Researcher: The site on this YD repeat-containing protein mixes exposed strand backbone, which needs hydrogen-bond partners, with hydrophobic and charged side chains. How does a nanobody satisfy them together?

The target sequence is: MTTSHTADATDQPAGGQRFFVSYSGVRLPFRLVTELTPAEIHNRNTFFRADYDAAGRLLGFEKVVYGEVAMSHRYRYYPCGALQQADITNHADEETTVLEFPQPVAG

The starting nanobody, numbered sequentially and not by an antibody scheme, is: DVQLVESGGGLVQPGGSLRLSCAASGFTVDTYNMGWFRQAPGKEREFIGAIRYIENILYYAVSEKGRFTISRDNSKNTLYLQMNSLRPEDTAVYYCAADDSDLFFIPKRSSFRYWGQGTLVTVSS

Predicted starting complex, target first:
Amino acid sequence: MTTSHTADATDQPAGGQRFFVSYSGVRLPFRLVTELTPAEIHNRNTFFRADYDAAGRLLGFEKVVYGEVAMSHRYRYYPCGALQQADITNHADEETTVLEFPQPVAG
Amino acid sequence: DVQLVESGGGLVQPGGSLRLSCAASGFTVDTYNMGWFRQAPGKEREFIGAIRYIENILYYAVSEKGRFTISRDNSKNTLYLQMNSLRPEDTAVYYCAADDSDLFFIPKRSSFRYWGQGTLVTVSS
């Protein structure tokens, strides 16, 4: 009989919204940068609101501009951790584009 | 010379299926980003989907996901659009497009330099 109390209890999802100033890079998933505290959000017109899973992978984000969501991304991953799918929504026209990524090639 | 020639259009009944082909010459299909657009009468040309040759990323407009599938066959140097569950609203001229520059995120008409002549798809009883 194995007690799994330490790993399971400490790995509970935090319900993890985090907030950022911007992103870096041109490949998906975006790397969100310069994390904001609640106090720092109050003085910004533009920020990113992001959700992370328990493994620290970015599940998605919303770009908020003047209190309205302007763009959002949602991500799914293969078991190996590579990106499988990204849903990108432009909220000005409510159009969503789905990107499907092939599994990494073994070789 | 880069050339794209669409084929496979025609009349199909609602609920039916149709496979469009885009034969490419002047490049190999795995070295260019390629995509499909359509233009219904009185409407702007509309993005359907694309494949980015780097990493083979597939892009679909969400309205077409699940009904339309993009694929290519490198041995035939051809891009395909499989269309299922067709509706009268799918009636349009379908265009193949290609470009060898970067295609990072959301493809637009301006993302593609080369275009085929189009093939007409009519969905009607």

Modeller: All structures and effects of sequence changes here are computed, not measured. The binder's Leu58, Tyr60 and Val62 form backbone hydrogen bonds with the target's Glu100, Val98 and Thr96, respectively. Side chains from the CDR2 and CDR3 loops cover hydrophobic residues nearby.

Researcher: What does E55L/I57R do in CDR2?

Modeller: It is predicted to impair binding severely. Binder Ile57 originally rests against target Leu99 and Phe101, while Glu55 grazes target Pro102. The variant has no reliable placement. Arginine may be a poor match for that hydrophobic pair, though the two replacements cannot be separated.

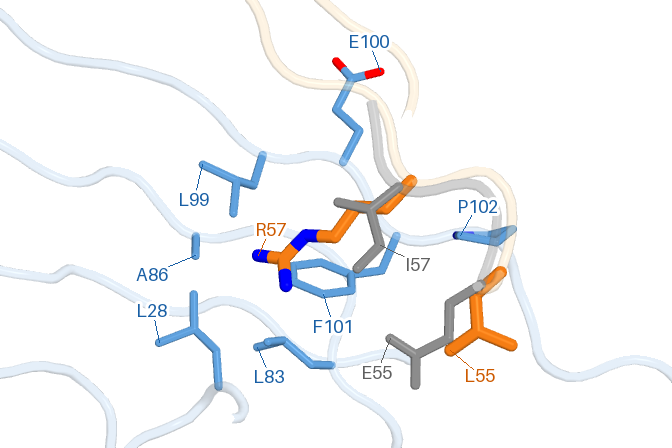
E55L/I57R overlaid on the earlier pose near target Leu99, Phe101 and Pro102, with old side chains gray, new ones orange and target residues blue. Only one of the repeated predictions is pictured each time, with dashes for its possible hydrogen bonds; the text goes by what most predictions agree on, which may be fewer bonds.

Researcher: And N56E/I57P, again on the starting design?

Modeller: Predicted affinity falls sharply, and no dependable complex emerges. Binder Asn56 only brushes target Glu100 and Pro102 beforehand. Proline at 57 could both sacrifice the isoleucine packing and distort the backbone beside the paired strand.

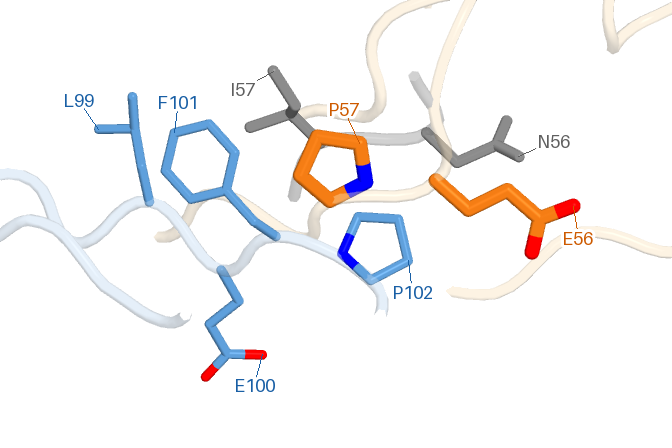
N56E/I57P overlaid on the earlier pose, with target Leu99 through Pro102.

Researcher: What about F104I/F105Y in CDR3?

Modeller: That is computed to be highly unfavorable. In the starting binder, Phe104 lies against target Val26 and Phe105 against target Phe30. Removing one ring and adding a hydroxyl to the other may disrupt this hydrophobic fit, but the new contacts are too uncertain to tell.

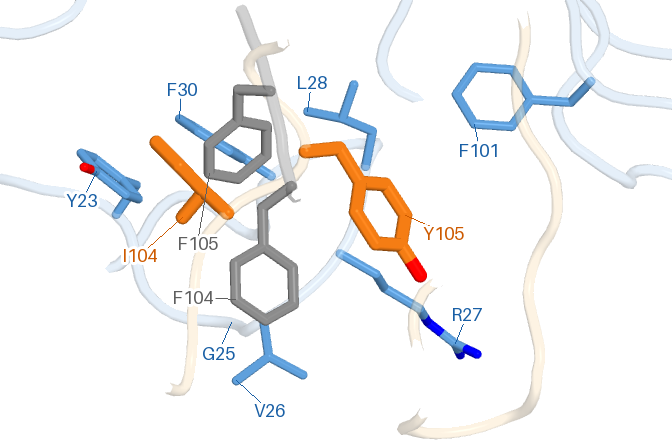
F104I/F105Y with target Val26, Leu28 and Phe30.

Researcher: How does N56D/L58F fare?

Modeller: It is predicted to diminish binding greatly, leaving the binder's position unresolved. Its Leu58 bonds to target Glu100 through the backbone, as phenylalanine also could, so that contact does not explain the loss. The new aspartate might be repelled by Glu100.

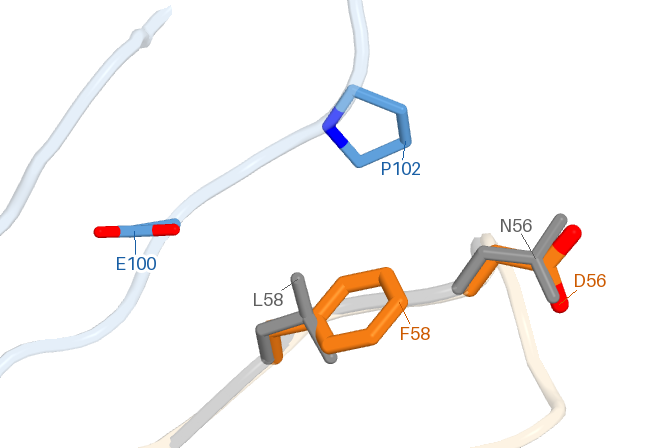
N56D/L58F overlaid on the earlier pose beside target Glu100 and Pro102.

Researcher: What happens with V29I/F105Y?

Modeller: The pair is predicted to be tolerated, with no real change, so the start remains the running best. Binder position 29, in CDR1, makes no lasting target contact with either side chain, and Tyr105 loses the packing against target Phe30. That contact seems dispensable here, which casts suspicion on F104I in the earlier pair.

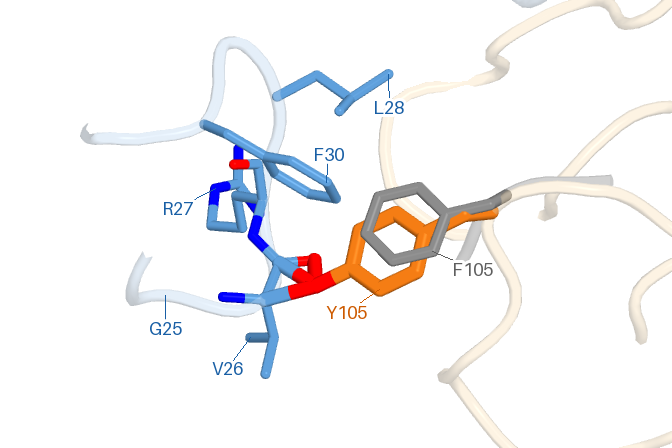
F105Y with target Val26, Leu28 and Phe30.

Researcher: And L58S/F104I?

Modeller: This step is predicted to be very damaging, with no trustworthy arrangement of the complex. Serine could keep the backbone bond to target Glu100, but may support the strand less well. Isoleucine again removes the ring beside target Val26. Either could be responsible.

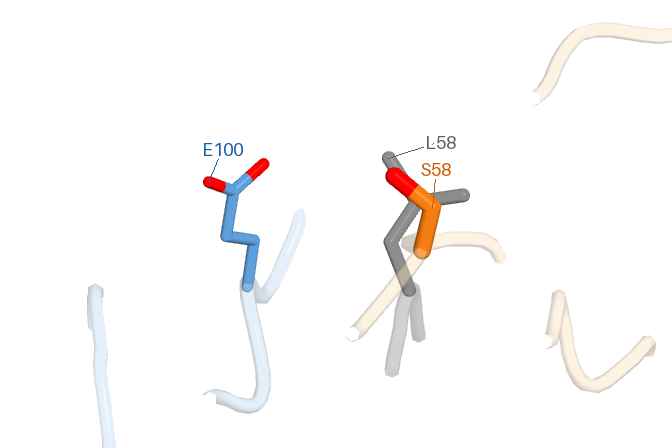
L58S overlaid on the earlier pose beside target Glu100.

Researcher: What does F104Y/F105L give?

Modeller: It is predicted to improve binding and becomes the running best. Binder Leu105 meets target Leu28 and Ile88 in place of Phe30. Tyr104 gives up the contact with target Val26, and binder Ile106 loses target Thr97. The new hydrophobic packing at 105 may outweigh those losses, although neither replacement is seen alone.

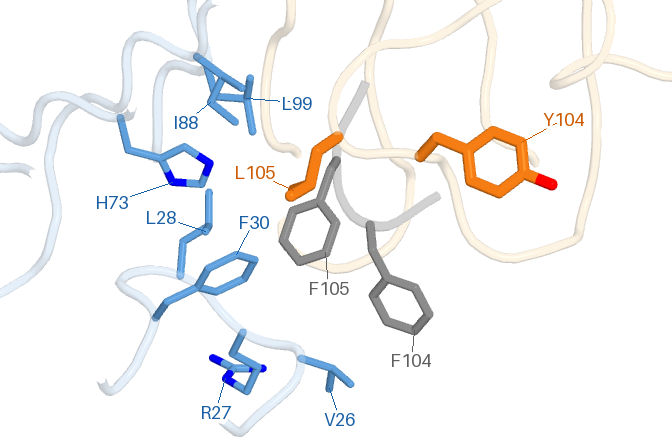
F104Y/F105L with target Val26, Leu28, Phe30 and Ile88.

Researcher: Building on that design, what about Y59R/L105Y?

Modeller: Predicted affinity falls steeply, and the binder cannot be placed reliably. Its Tyr59 normally covers target Thr97 and Leu99, where arginine would introduce charge. Tyrosine at 105 may also fit poorly where leucine meets target Leu28 and Ile88.

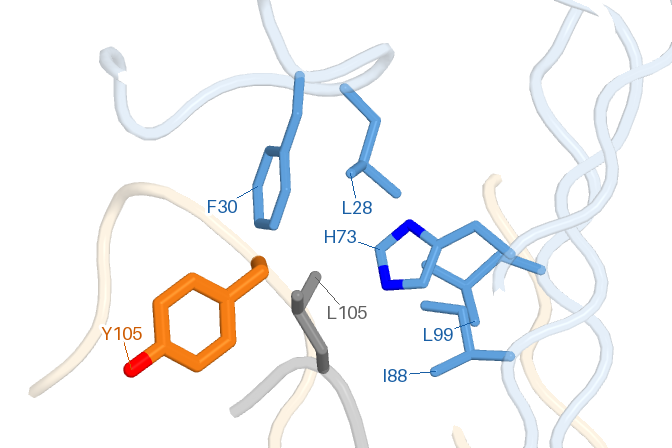
L105Y overlaid on the earlier pose near target Leu28, Phe30 and Ile88.

Researcher: And E55G/P107T?

Modeller: The pair is computed to be strongly unfavorable. In the running best, binder Glu55 forms a salt bridge with target Arg27, and Pro107 skims target Thr97. Glycine cannot make that bridge, and both replacements could loosen their loops, but there is no credible bound structure to confirm this.

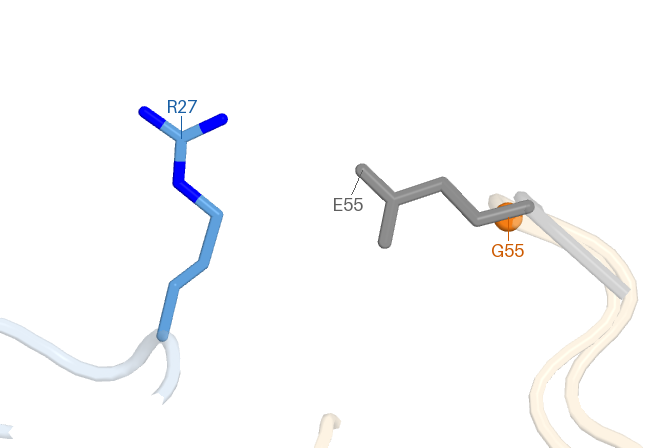
E55G beside target Arg27.

Researcher: How about I57V/L58K?

Modeller: It is predicted to impair binding heavily, and the new geometry is uncertain. Valine offers one carbon fewer to target Leu99 and Phe101, which may weaken the packing. Lysine could retain the backbone bond to target Glu100, so its part is unclear.

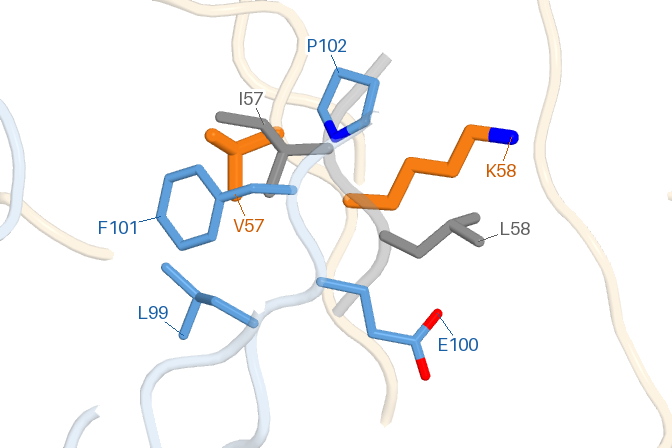
I57V/L58K with target Leu99, Glu100 and Phe101.

Researcher: What comes of E55D/Y59I?

Modeller: Predicted affinity is about level, and the running best stays. The shorter Asp55 loses the bridge to target Arg27 and only grazes Pro102, while Ile59 keeps target Leu99 but loses Thr97. Binder Leu105 and Ile106 shift from target Ile88 to Leu99, with Ile106 also reaching Thr97. That repacking may compensate.

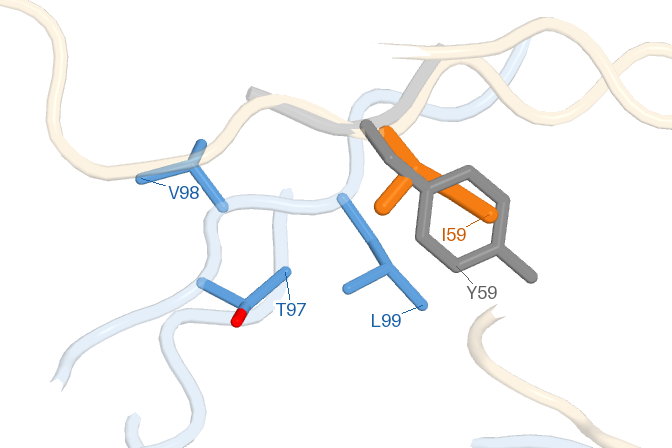
Y59I with target Thr97, Val98 and Leu99.

Researcher: And I57F/L105F?

Modeller: Together they are predicted to be severely damaging, with no clear binding mode. Both enlarge existing hydrophobic side chains, 57 against target Leu99 and Phe101, and 105 against target Leu28 and Ile88. Crowding is plausible, but this step cannot locate it.

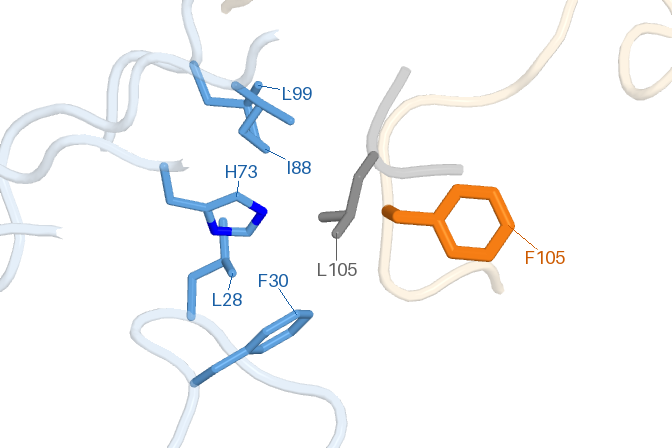
L105F overlaid on the earlier pose near target Leu28, Phe30 and Ile88.

Researcher: What does S101G/P107T do?

Modeller: It is predicted to diminish binding drastically, and the complex is poorly defined. Binder Ser101 has no persistent target contact and Pro107 only a marginal one with target Thr97, so the contacts offer little explanation. Adding glycine while removing proline might leave CDR3 too flexible.

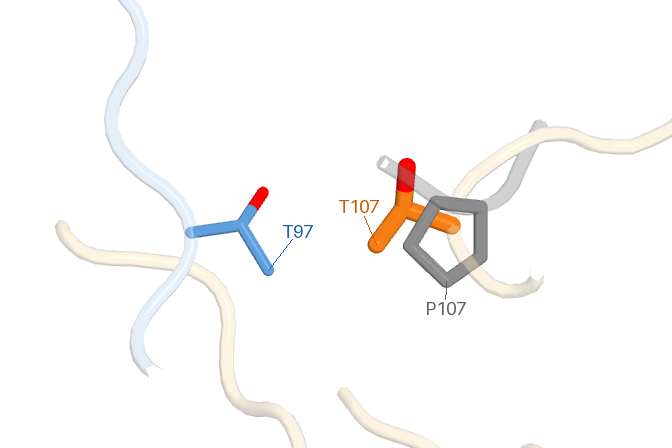
P107T overlaid on the earlier pose beside target Thr97.

Researcher: What about L105F/P107T?

Modeller: This pair is predicted to boost binding and is carried forward as the running best. Binder Phe105 retains target Leu28 and Ile88 and adds Phe30, while Thr107 settles against target Thr97. Binder Tyr104 and Lys65 gain packing against target Arg27 and Glu100, respectively. Against that, binder Ile106 loses target Ile88, and binder Arg52 approaches the similarly charged Arg27.

Broader packing probably accounts for the gain. The earlier losses involving these replacements may therefore reflect their partners, I57F, E55G and S101G, or those particular combinations.

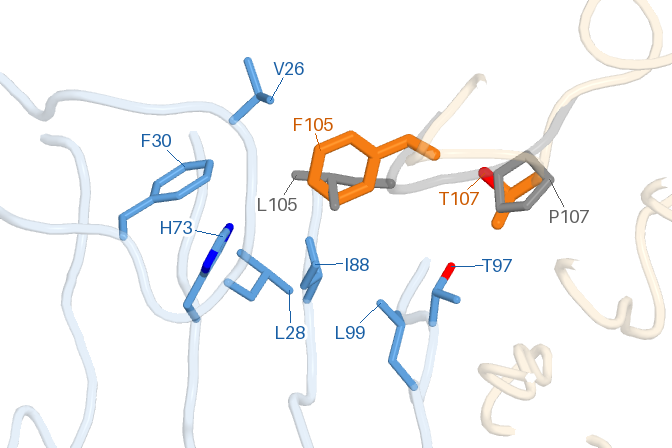
L105F/P107T with target Leu28, Phe30, Ile88 and Thr97.

Researcher: From there, how does Y59V/F105T fare?

Modeller: It is computed to be markedly unfavorable. Binder Val59 holds target Leu99 but loses Thr97, and Thr105 loses target Leu28, Phe30 and Ile88. Isoleucine at 59 shows the same loss in a tolerated pair, so the small, polar residue at 105 is the likelier cause.

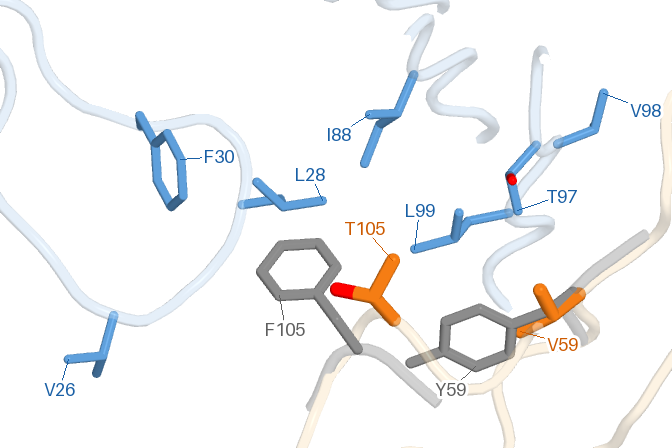
Y59V/F105T with target Leu28, Phe30, Ile88, Thr97 and Leu99.

Researcher: And E55D/F105L?

Modeller: Predicted affinity falls far below the running best, with no reliable placement. Aspartate may fall short of target Arg27, while leucine offers less surface to target Leu28, Phe30 and Ile88. Yet Asp55 and Leu105 coexist in an earlier tolerated variant, so the surrounding sequence seems to matter.

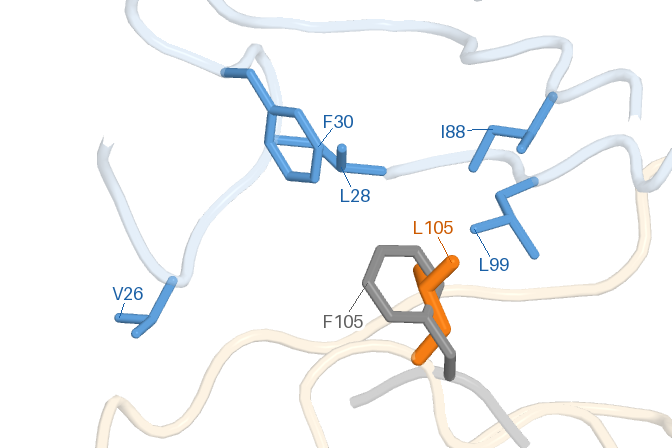
F105L with target Leu28, Phe30 and Ile88.

Researcher: What does R109A/S111D do in CDR3?

Modeller: It is predicted to be advantageous and becomes the running best. Neither binder position touches the target consistently, before or after, so direct contacts do not explain it. The more negative loop might adopt a different shape or alter longer-range electrostatics.

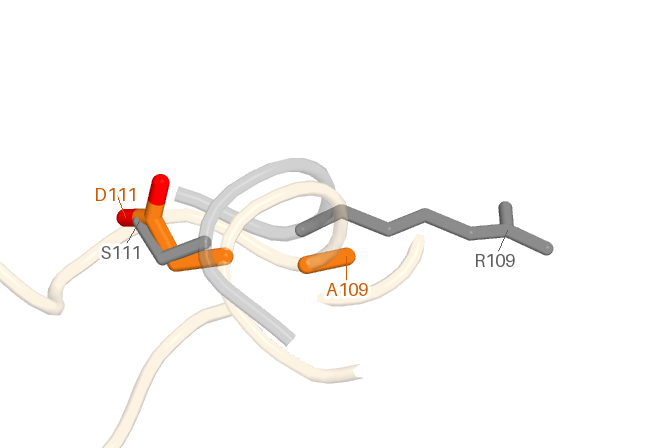
R109A/S111D, with no target residue close enough to be drawn.

Researcher: Which design is best overall?

Modeller: The one carrying F104Y/P107T/R109A/S111D, with phenylalanine back at 105, which is predicted to bind far better than the start.

Its sequence is: DVQLVESGGGLVQPGGSLRLSCAASGFTVDTYNMGWFRQAPGKEREFIGAIRYIENILYYAVSEKGRFTISRDNSKNTLYLQMNSLRPEDTAVYYCAADDSDLYFITKASDFRYWGQGTLVTVSS

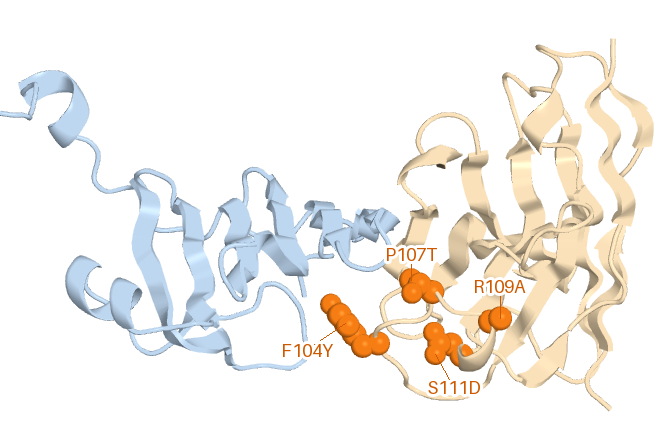
The whole final complex, with the target pale blue, the binder pale orange and side chains that differ from the start as orange spheres.

Researcher: So what does this target want from a binder?

Modeller: The predictions favor backbone pairing from binder positions 58, 60 and 62 to target Glu100, Val98 and Thr96, supported by packing from Tyr60, Val62 and Lys65. Beside that strand, they favor isoleucine at 57 against target Leu99 and Phe101, and a large, mostly hydrophobic residue such as tyrosine at 59. Binder Glu55 supplies a salt bridge to target Arg27, although one tolerated variant lacks it.

In CDR3, they favor aromatic rings. In the best design, Tyr104 lies against target Arg27 and Leu28 and hydrogen-bonds to the Leu28 backbone, while Phe105 covers target Leu28 and Ile88. Thr107, Ala109 and Asp111 accompany the gains without steady contacts in that final complex.

The predictions disfavor variants that replace binder Asn56, Ile57 or Leu58, or that carry arginine at 59, isoleucine at 104, threonine at 105, or glycine at 55 or 101. Because the replacements all come in pairs, each of those cautions is an inference.